The target was General stress protein 13 from Spiroplasma.

Target sequence: MYDKNNKIIVKITNITPYGAFCRAERADGLIHISEVSDYFVKDIKDFFDIGDEIEVDVLDFNIVRKHLKLSYKNCHPELLKNDDKEIQEIKTAFQNLNKKQNKTDNIENINKINENE

Starting nanobody (VHH), numbered sequentially along the chain: EVQLVESGGGLVEAGGSLRLSCVASGLFSSLRIMAWFRQVPGQEREFVSHIRWKVGFSYYADSVKGRFTISRDNAKNAMYLQMNELKPDDTAVYYCAAAQRNSARFTSPESYDFWGQGTQVTVSS

All structures and binding effects described here were predicted by a model, and none should be taken as an experimental result.

Step 1 made the mutation F57P in CDR2 of the starting design, which served as the first template (the best design so far). F57 had packed against target Y39, F47 and L79. By the score, the variant was far inferior. It could not be placed on the target with confidence. Proline removes the aromatic ring and restricts the backbone, and the surrounding binder residues probably could not make up for that.

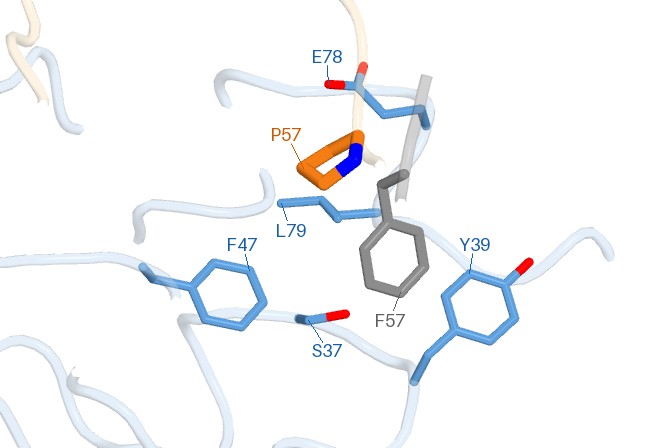
F57P near target Y39, F47 and L79, with the old side chain gray, the new one orange and target residues blue. In every panel, a dashed line is a polar contact in that particular model; the text counts only contacts that most of the models share.

Step 2 combined R32Q+F57Y+S58E+Y59P. In CDR1, R32 had hydrogen-bonded to the backbone of target K45, D46 and F48 and formed a salt bridge with D49. In CDR2, F57 had rested on target Y39, F47 and L79, while S58 grazed target E78 and Y59 lay against it. The combination was far inferior to the template and had no reliable pose. Losing a positive charge near target D49 and adding a negative one near E78 may both have hurt, but no single mutation could be blamed.

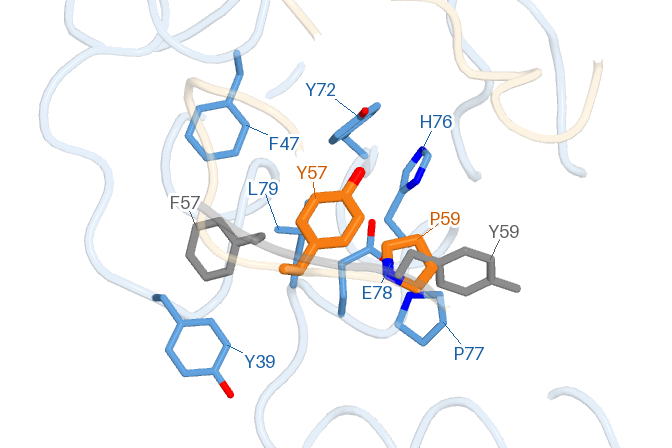
F57Y and Y59P near target Y39, F47, E78 and L79, with the variant laid onto the earlier pose.

Step 3 tried R32K alone, replacing the arginine that held three target backbone groups and D49. The score rated it inferior. K32 kept the salt bridge but none of the backbone hydrogen bonds, and the pose shifted: binder N102 gained a hydrogen bond to target D52, and binder A104 came off target E55. Lysine's single amino group probably could not replace the network made by arginine's broad guanidinium.

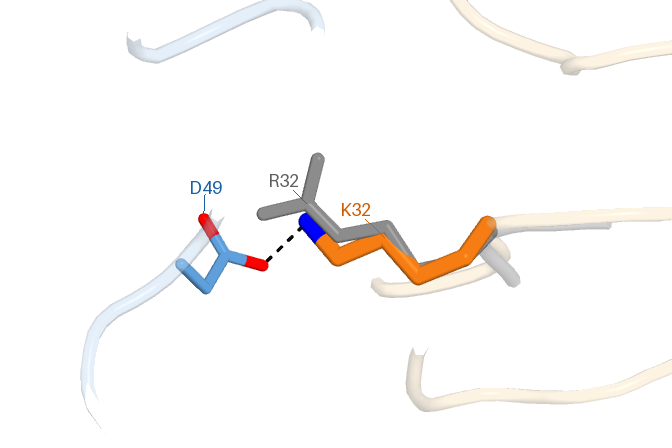
R32K beside target D49, with the old binder laid onto the new pose.

Step 4 introduced S103A+A104P in CDR3. S103 had only brushed target E53. A104 had made a backbone-to-backbone hydrogen bond with that strand residue and packed on target I54 and E55. This pair was superior by the score and became the template. P104, which has no backbone NH, lost the hydrogen bond and packed on target I9 and E53, while A103 lightly touched E53 and I54. Binder R32, R52 and F57 also gained packing on target F48, L79 and E78, respectively. Proline may have stiffened the loop in a useful shape, although its effect was not separated from that of S103A.

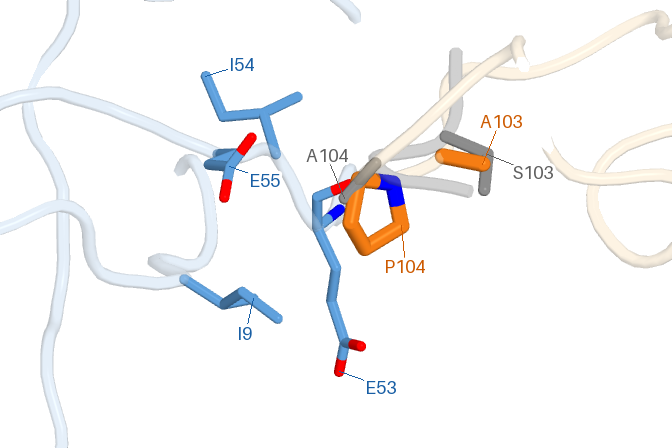
S103A+A104P beside target I9, E53, I54 and E55.

Step 5 applied R32K to the new template, where R32 packed on target F48 in addition to its backbone hydrogen bonds and salt bridge. The result was inferior by the score. K32 retained only the bridge to target D49, binder P104 lost its packing on target E53, and binder K65 came close to the like-charged target K85. Charge alone apparently did not compensate for the arginine's other contacts here.

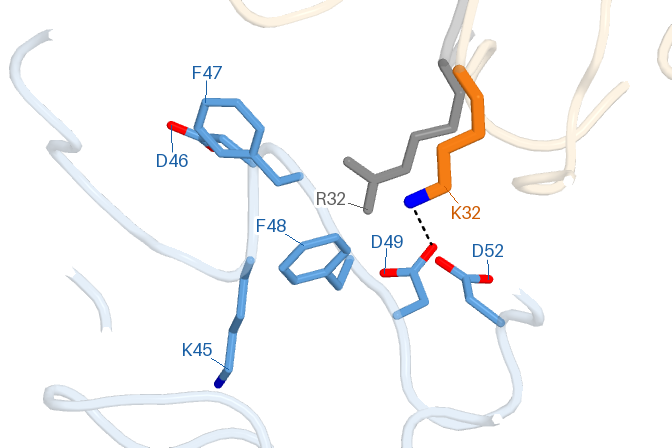
R32K beside the target stretch from K45 to D49.

Step 6 returned to F57P, with the phenylalanine now lying against target Y39, E78 and L79. The score put the variant far below the template, and the model found no dependable binding arrangement. The altered CDR3 seemingly did nothing to offset the loss of the ring in CDR2.

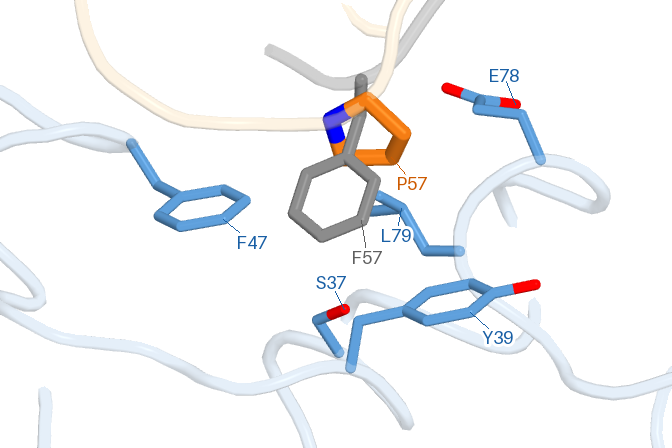
F57P near target Y39, E78 and L79.

In step 7, R32L exchanged the arginine that gripped the target backbone, F48 and D49 for a hydrophobic residue. It proved far inferior by the score. L32 made only glancing contact with target D46 and F47. Binder H50 gained packing on target E78, but binder P104 left target E53, and binder D62 approached the similarly acidic target E89. Leucine offers neither a charge nor a side-chain hydrogen bond, which likely made it a poor partner for this polar patch.

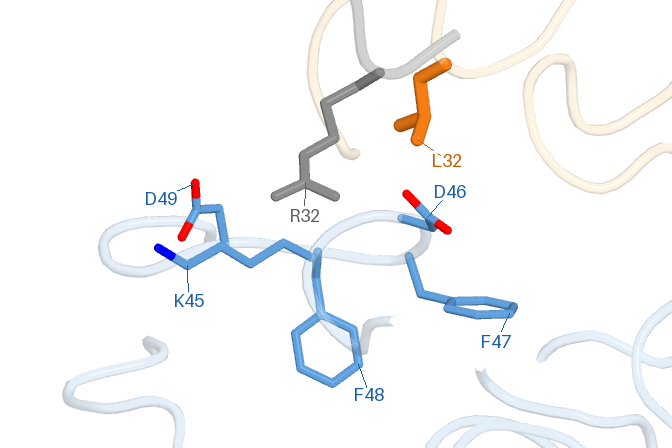
R32L beside target K45, D46, F47, F48 and D49.

Step 8 made R32N+S58N+N102Y+A103G. R32 had the same network around target D49, S58 skimmed target E78, and A103 skimmed target E53 and I54. N102 had hydrogen-bonded to the target F47 backbone and to D52, and packed on D52 and I54. By the score this set was far inferior, and its position on the target was uncertain. A short, neutral residue at 32 and a bulky ring at 102 were both plausible causes.

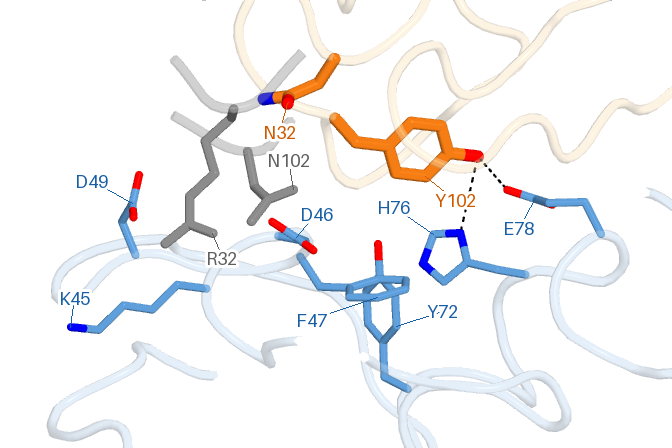
R32N and N102Y with target residues including F47, D49 and Y72.

Step 9 tested R105K in CDR3, where the arginine had formed a salt bridge with target E55. The score was essentially unchanged, and the template stayed as it was. K105 made the same bridge, suggesting that either positive side chain could serve there.

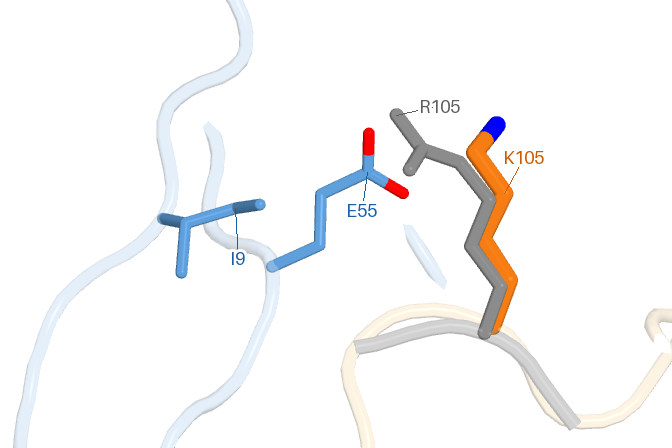
R105K near target I9 and E55.

Step 10 brought together R52W+F57P+S58A+N102G. In CDR2, R52 had hydrogen-bonded to target Y72 and H76, packed on Y72 and L79, and formed a salt bridge with E78. F57 had covered target Y39, E78 and L79, with S58 just reaching E78. N102 had contacted target F47, D52 and I54. The variant was superior by the score and was carried forward as the template.

W52 packed against target F47, Y72, E78 and L79 and hydrogen-bonded to E78. P57 lay on target E78 and L79, A58 remained peripheral, and G102 hydrogen-bonded through its backbone to target D52. Binder R32 gained packing on target D46 and F47, but lost its hydrogen bonds to the D46 and F48 backbone and its bridge to D49. The indole of W52 may have supplied the aromatic surface that F57 gave up, which would explain why proline was now acceptable. The four contributions were not isolated, however.

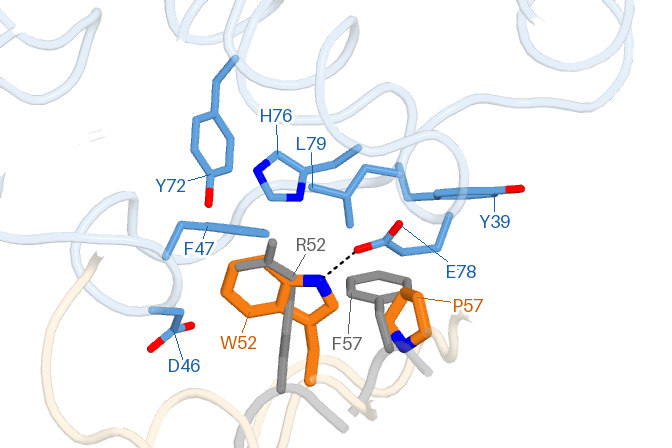
R52W and F57P among target F47, Y72, H76, E78 and L79.

Step 11 made R32K in this background, where R32 had a hydrogen bond to the target K45 backbone and packed on D46, F47 and F48. The score ranked the lysine variant superior, and it became the template. K32 kept the bond to target K45 and the packing on F47 and F48, and restored the salt bridge with D49. In steps 3 and 5, lysine had displaced a full arginine network. Here much of that network was already gone, so the same mutation probably cost little and recovered a charge pair.

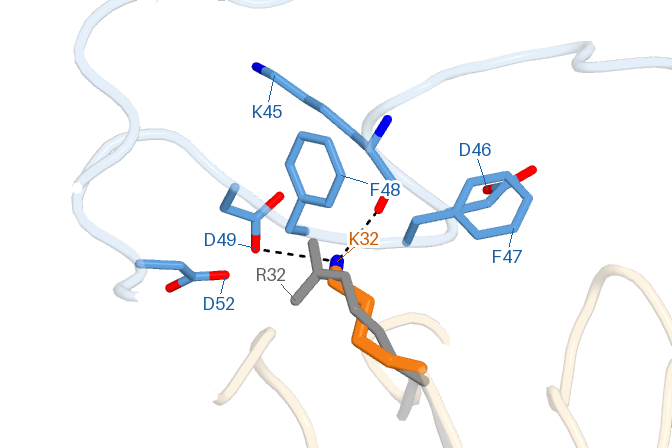
R32K next to target K45, F47, F48 and D49.

Step 12 paired A58N+P104F. A58 had been at the fringe of target E78, and P104 had sat on target I9 and E53. The pair was far inferior by the score. N58 remained marginal, and F104 packed on target I9, I54 and E55. Binder H50 gained contacts with target E78, as did binder F106 with target H76. These added contacts did not explain the decline, though loss of proline's backbone restraint might have.

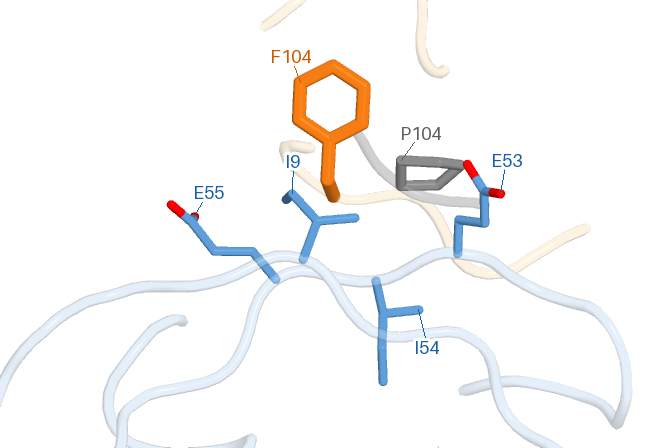
P104F beside target I9, E53, I54 and E55.

Step 13 used Y59M+P104S. Y59 had lain against the target helix at P77 and E78, and P104 against the strand residues I9 and E53. The score judged this far inferior to the template. M59 reached only target E78, and S104 merely brushed I9 and E53 to E55. Packing thinned at both sites, and either loss could have been responsible.

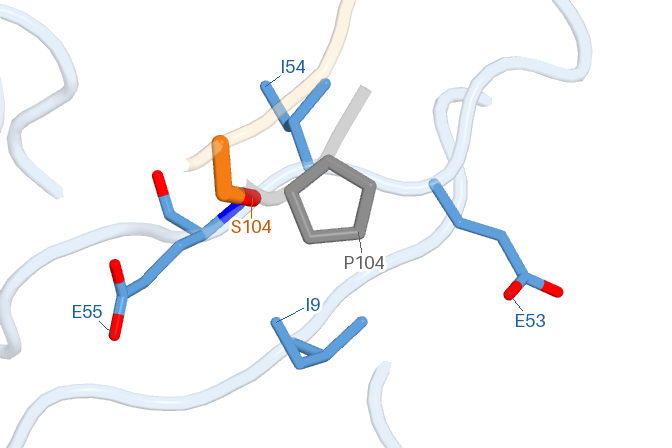
P104S near target I9, E53, I54 and E55.

Step 14 made K32Y+P104L. K32 had bonded to the target K45 backbone, bridged to D49 and packed on F47 and F48, while P104 rested on target I9 and E53. This variant was also far inferior by the score. Y32 packed on target D46, F47 and F48 without either polar interaction, and L104 contacted I9, E53 and I54. Hydrophobic bulk apparently could not replace the charge, the proline's rigidity, or both.

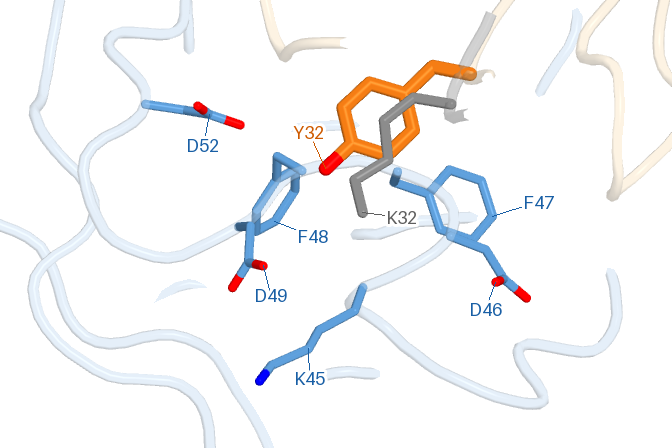
K32Y beside target K45, D46, F47, F48 and D49.

Step 15 changed CDR3 with R101P+A103W. R101 had hydrogen-bonded to the target I50 backbone and both packed on and formed a salt bridge with D52. A103 had lightly touched target E53 to E55. The outcome was far inferior by the score. P101 scarcely reached target D49 and D52, and W103 only grazed E53. Binder W52 gained packing on target H76, binder P104 moved from target E53 to I54 and E55, and binder K32 came off target F48. Removal of the arginine's polar contacts was a likely cause, though the tryptophan may have contributed.

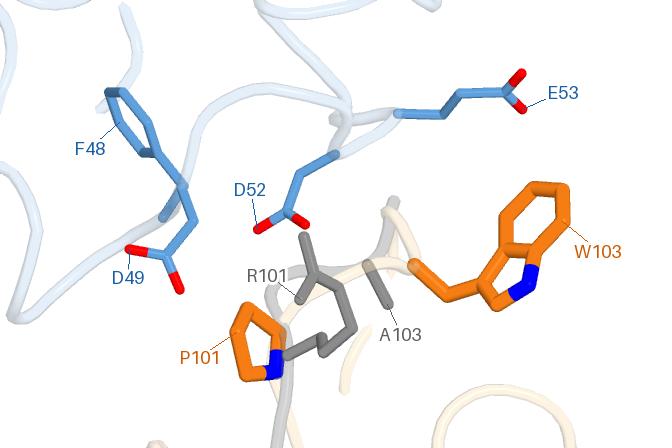
R101P+A103W near target D49, D52 and E53, with the old binder laid onto the new pose.

Step 16 tried Y59R, replacing the tyrosine that packed on target P77 and E78. It came out about level with the template by the score and was not retained. R59 packed on the same two residues without forming a salt bridge. Its long side chain and flat tip probably covered the helix much as the ring had.

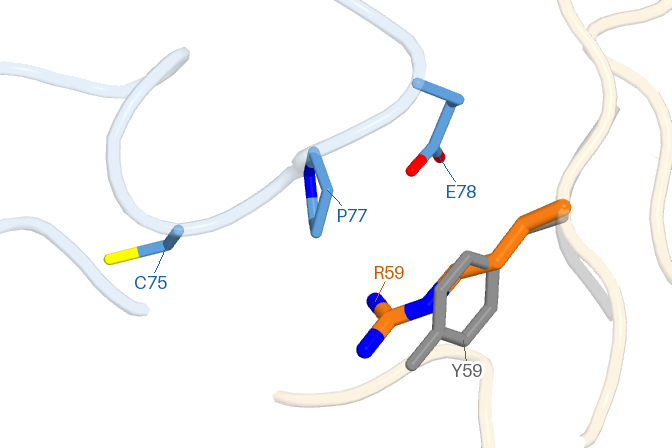
Y59R against target P77 and E78.

In step 17, G102F added a ring where glycine had hydrogen-bonded through its backbone to target D52. By the score the mutant was far inferior, and no trustworthy pose emerged. There was probably too little room for phenylalanine, or the loop needed a backbone shape that glycine and asparagine adopt more readily.

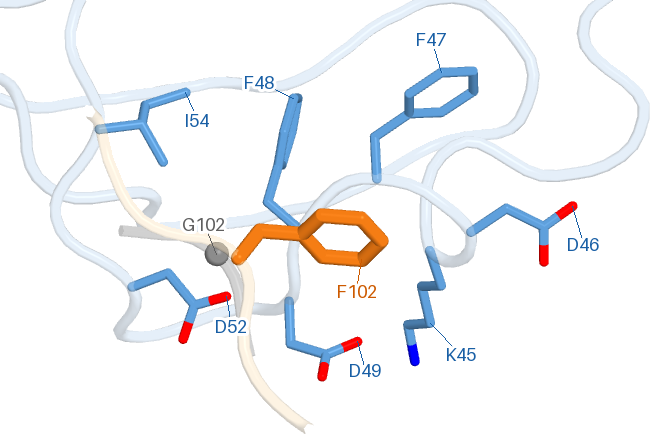
G102F near target F47, D52 and I54, with the variant laid onto the earlier pose.

Step 18 combined Y59K+R101M. Y59 had covered target P77 and E78, and R101 had engaged target D52 and the I50 backbone. The score placed the pair far below the template, and the model could not settle on a pose. Since position 59 had tolerated another long, positive residue, loss of R101 was the likelier cause, although neither mutation was tested alone.

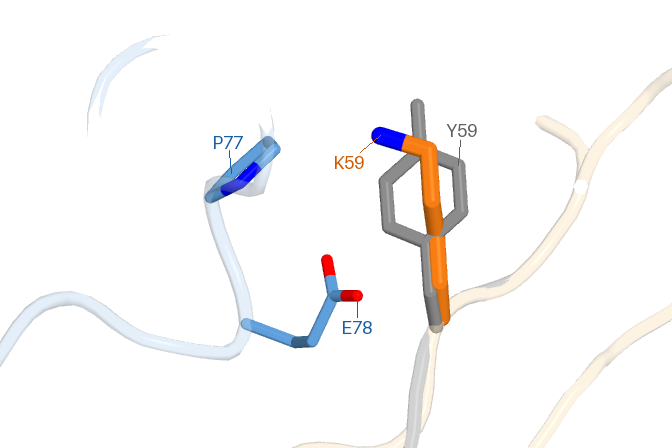
Y59K near target P77 and E78, with the variant laid onto the earlier pose.

The best design overall was the template from step 11, carrying R32K+R52W+F57P+S58A+N102G+S103A+A104P. It was far superior to the start by the score, and its interface was predicted with confidence.

Final sequence: EVQLVESGGGLVEAGGSLRLSCVASGLFSSLKIMAWFRQVPGQEREFVSHIWWKVGPAYYADSVKGRFTISRDNAKNAMYLQMNELKPDDTAVYYCAAAQRGAPRFTSPESYDFWGQGTQVTVSS

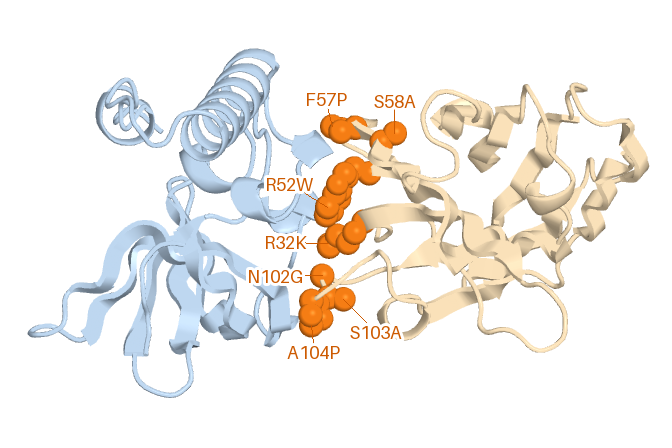
The whole final complex, with the target pale blue, the binder pale orange and side chains that differ from the start as orange spheres.

The predictions favored a binder that met the target's acidic residues with positive, hydrogen-bonding side chains. Position 32 served target D49 and the nearby backbone, with arginine preferred before the step 10 mutations and lysine afterward. R101 engaged target D52 and the I50 backbone, and either arginine or lysine at 105 could pair with target E55.

The target patch of F47, Y72, E78 and L79 appeared to want an aromatic partner, supplied at first by binder F57 and later by W52 with P57 alongside. Binder K54 and V55 packed on target D46, and V55 also on F47, but neither was varied. Tyrosine or arginine at 59 covered target P77 and E78. In CDR3, the predictions favored a small residue at 102 beside target D52, and proline at 104 against target I9 and E53.

They disfavored uncharged residues at 32 or 101, aromatic rings at 102, replacement of P104, and F57P on its own, although the evidence at 101 and 104 came only from combined mutations. The preferences at 32 and 57 depended on the rest of the binder, so a mutation rejected in one template could be worth retesting once the interface had changed.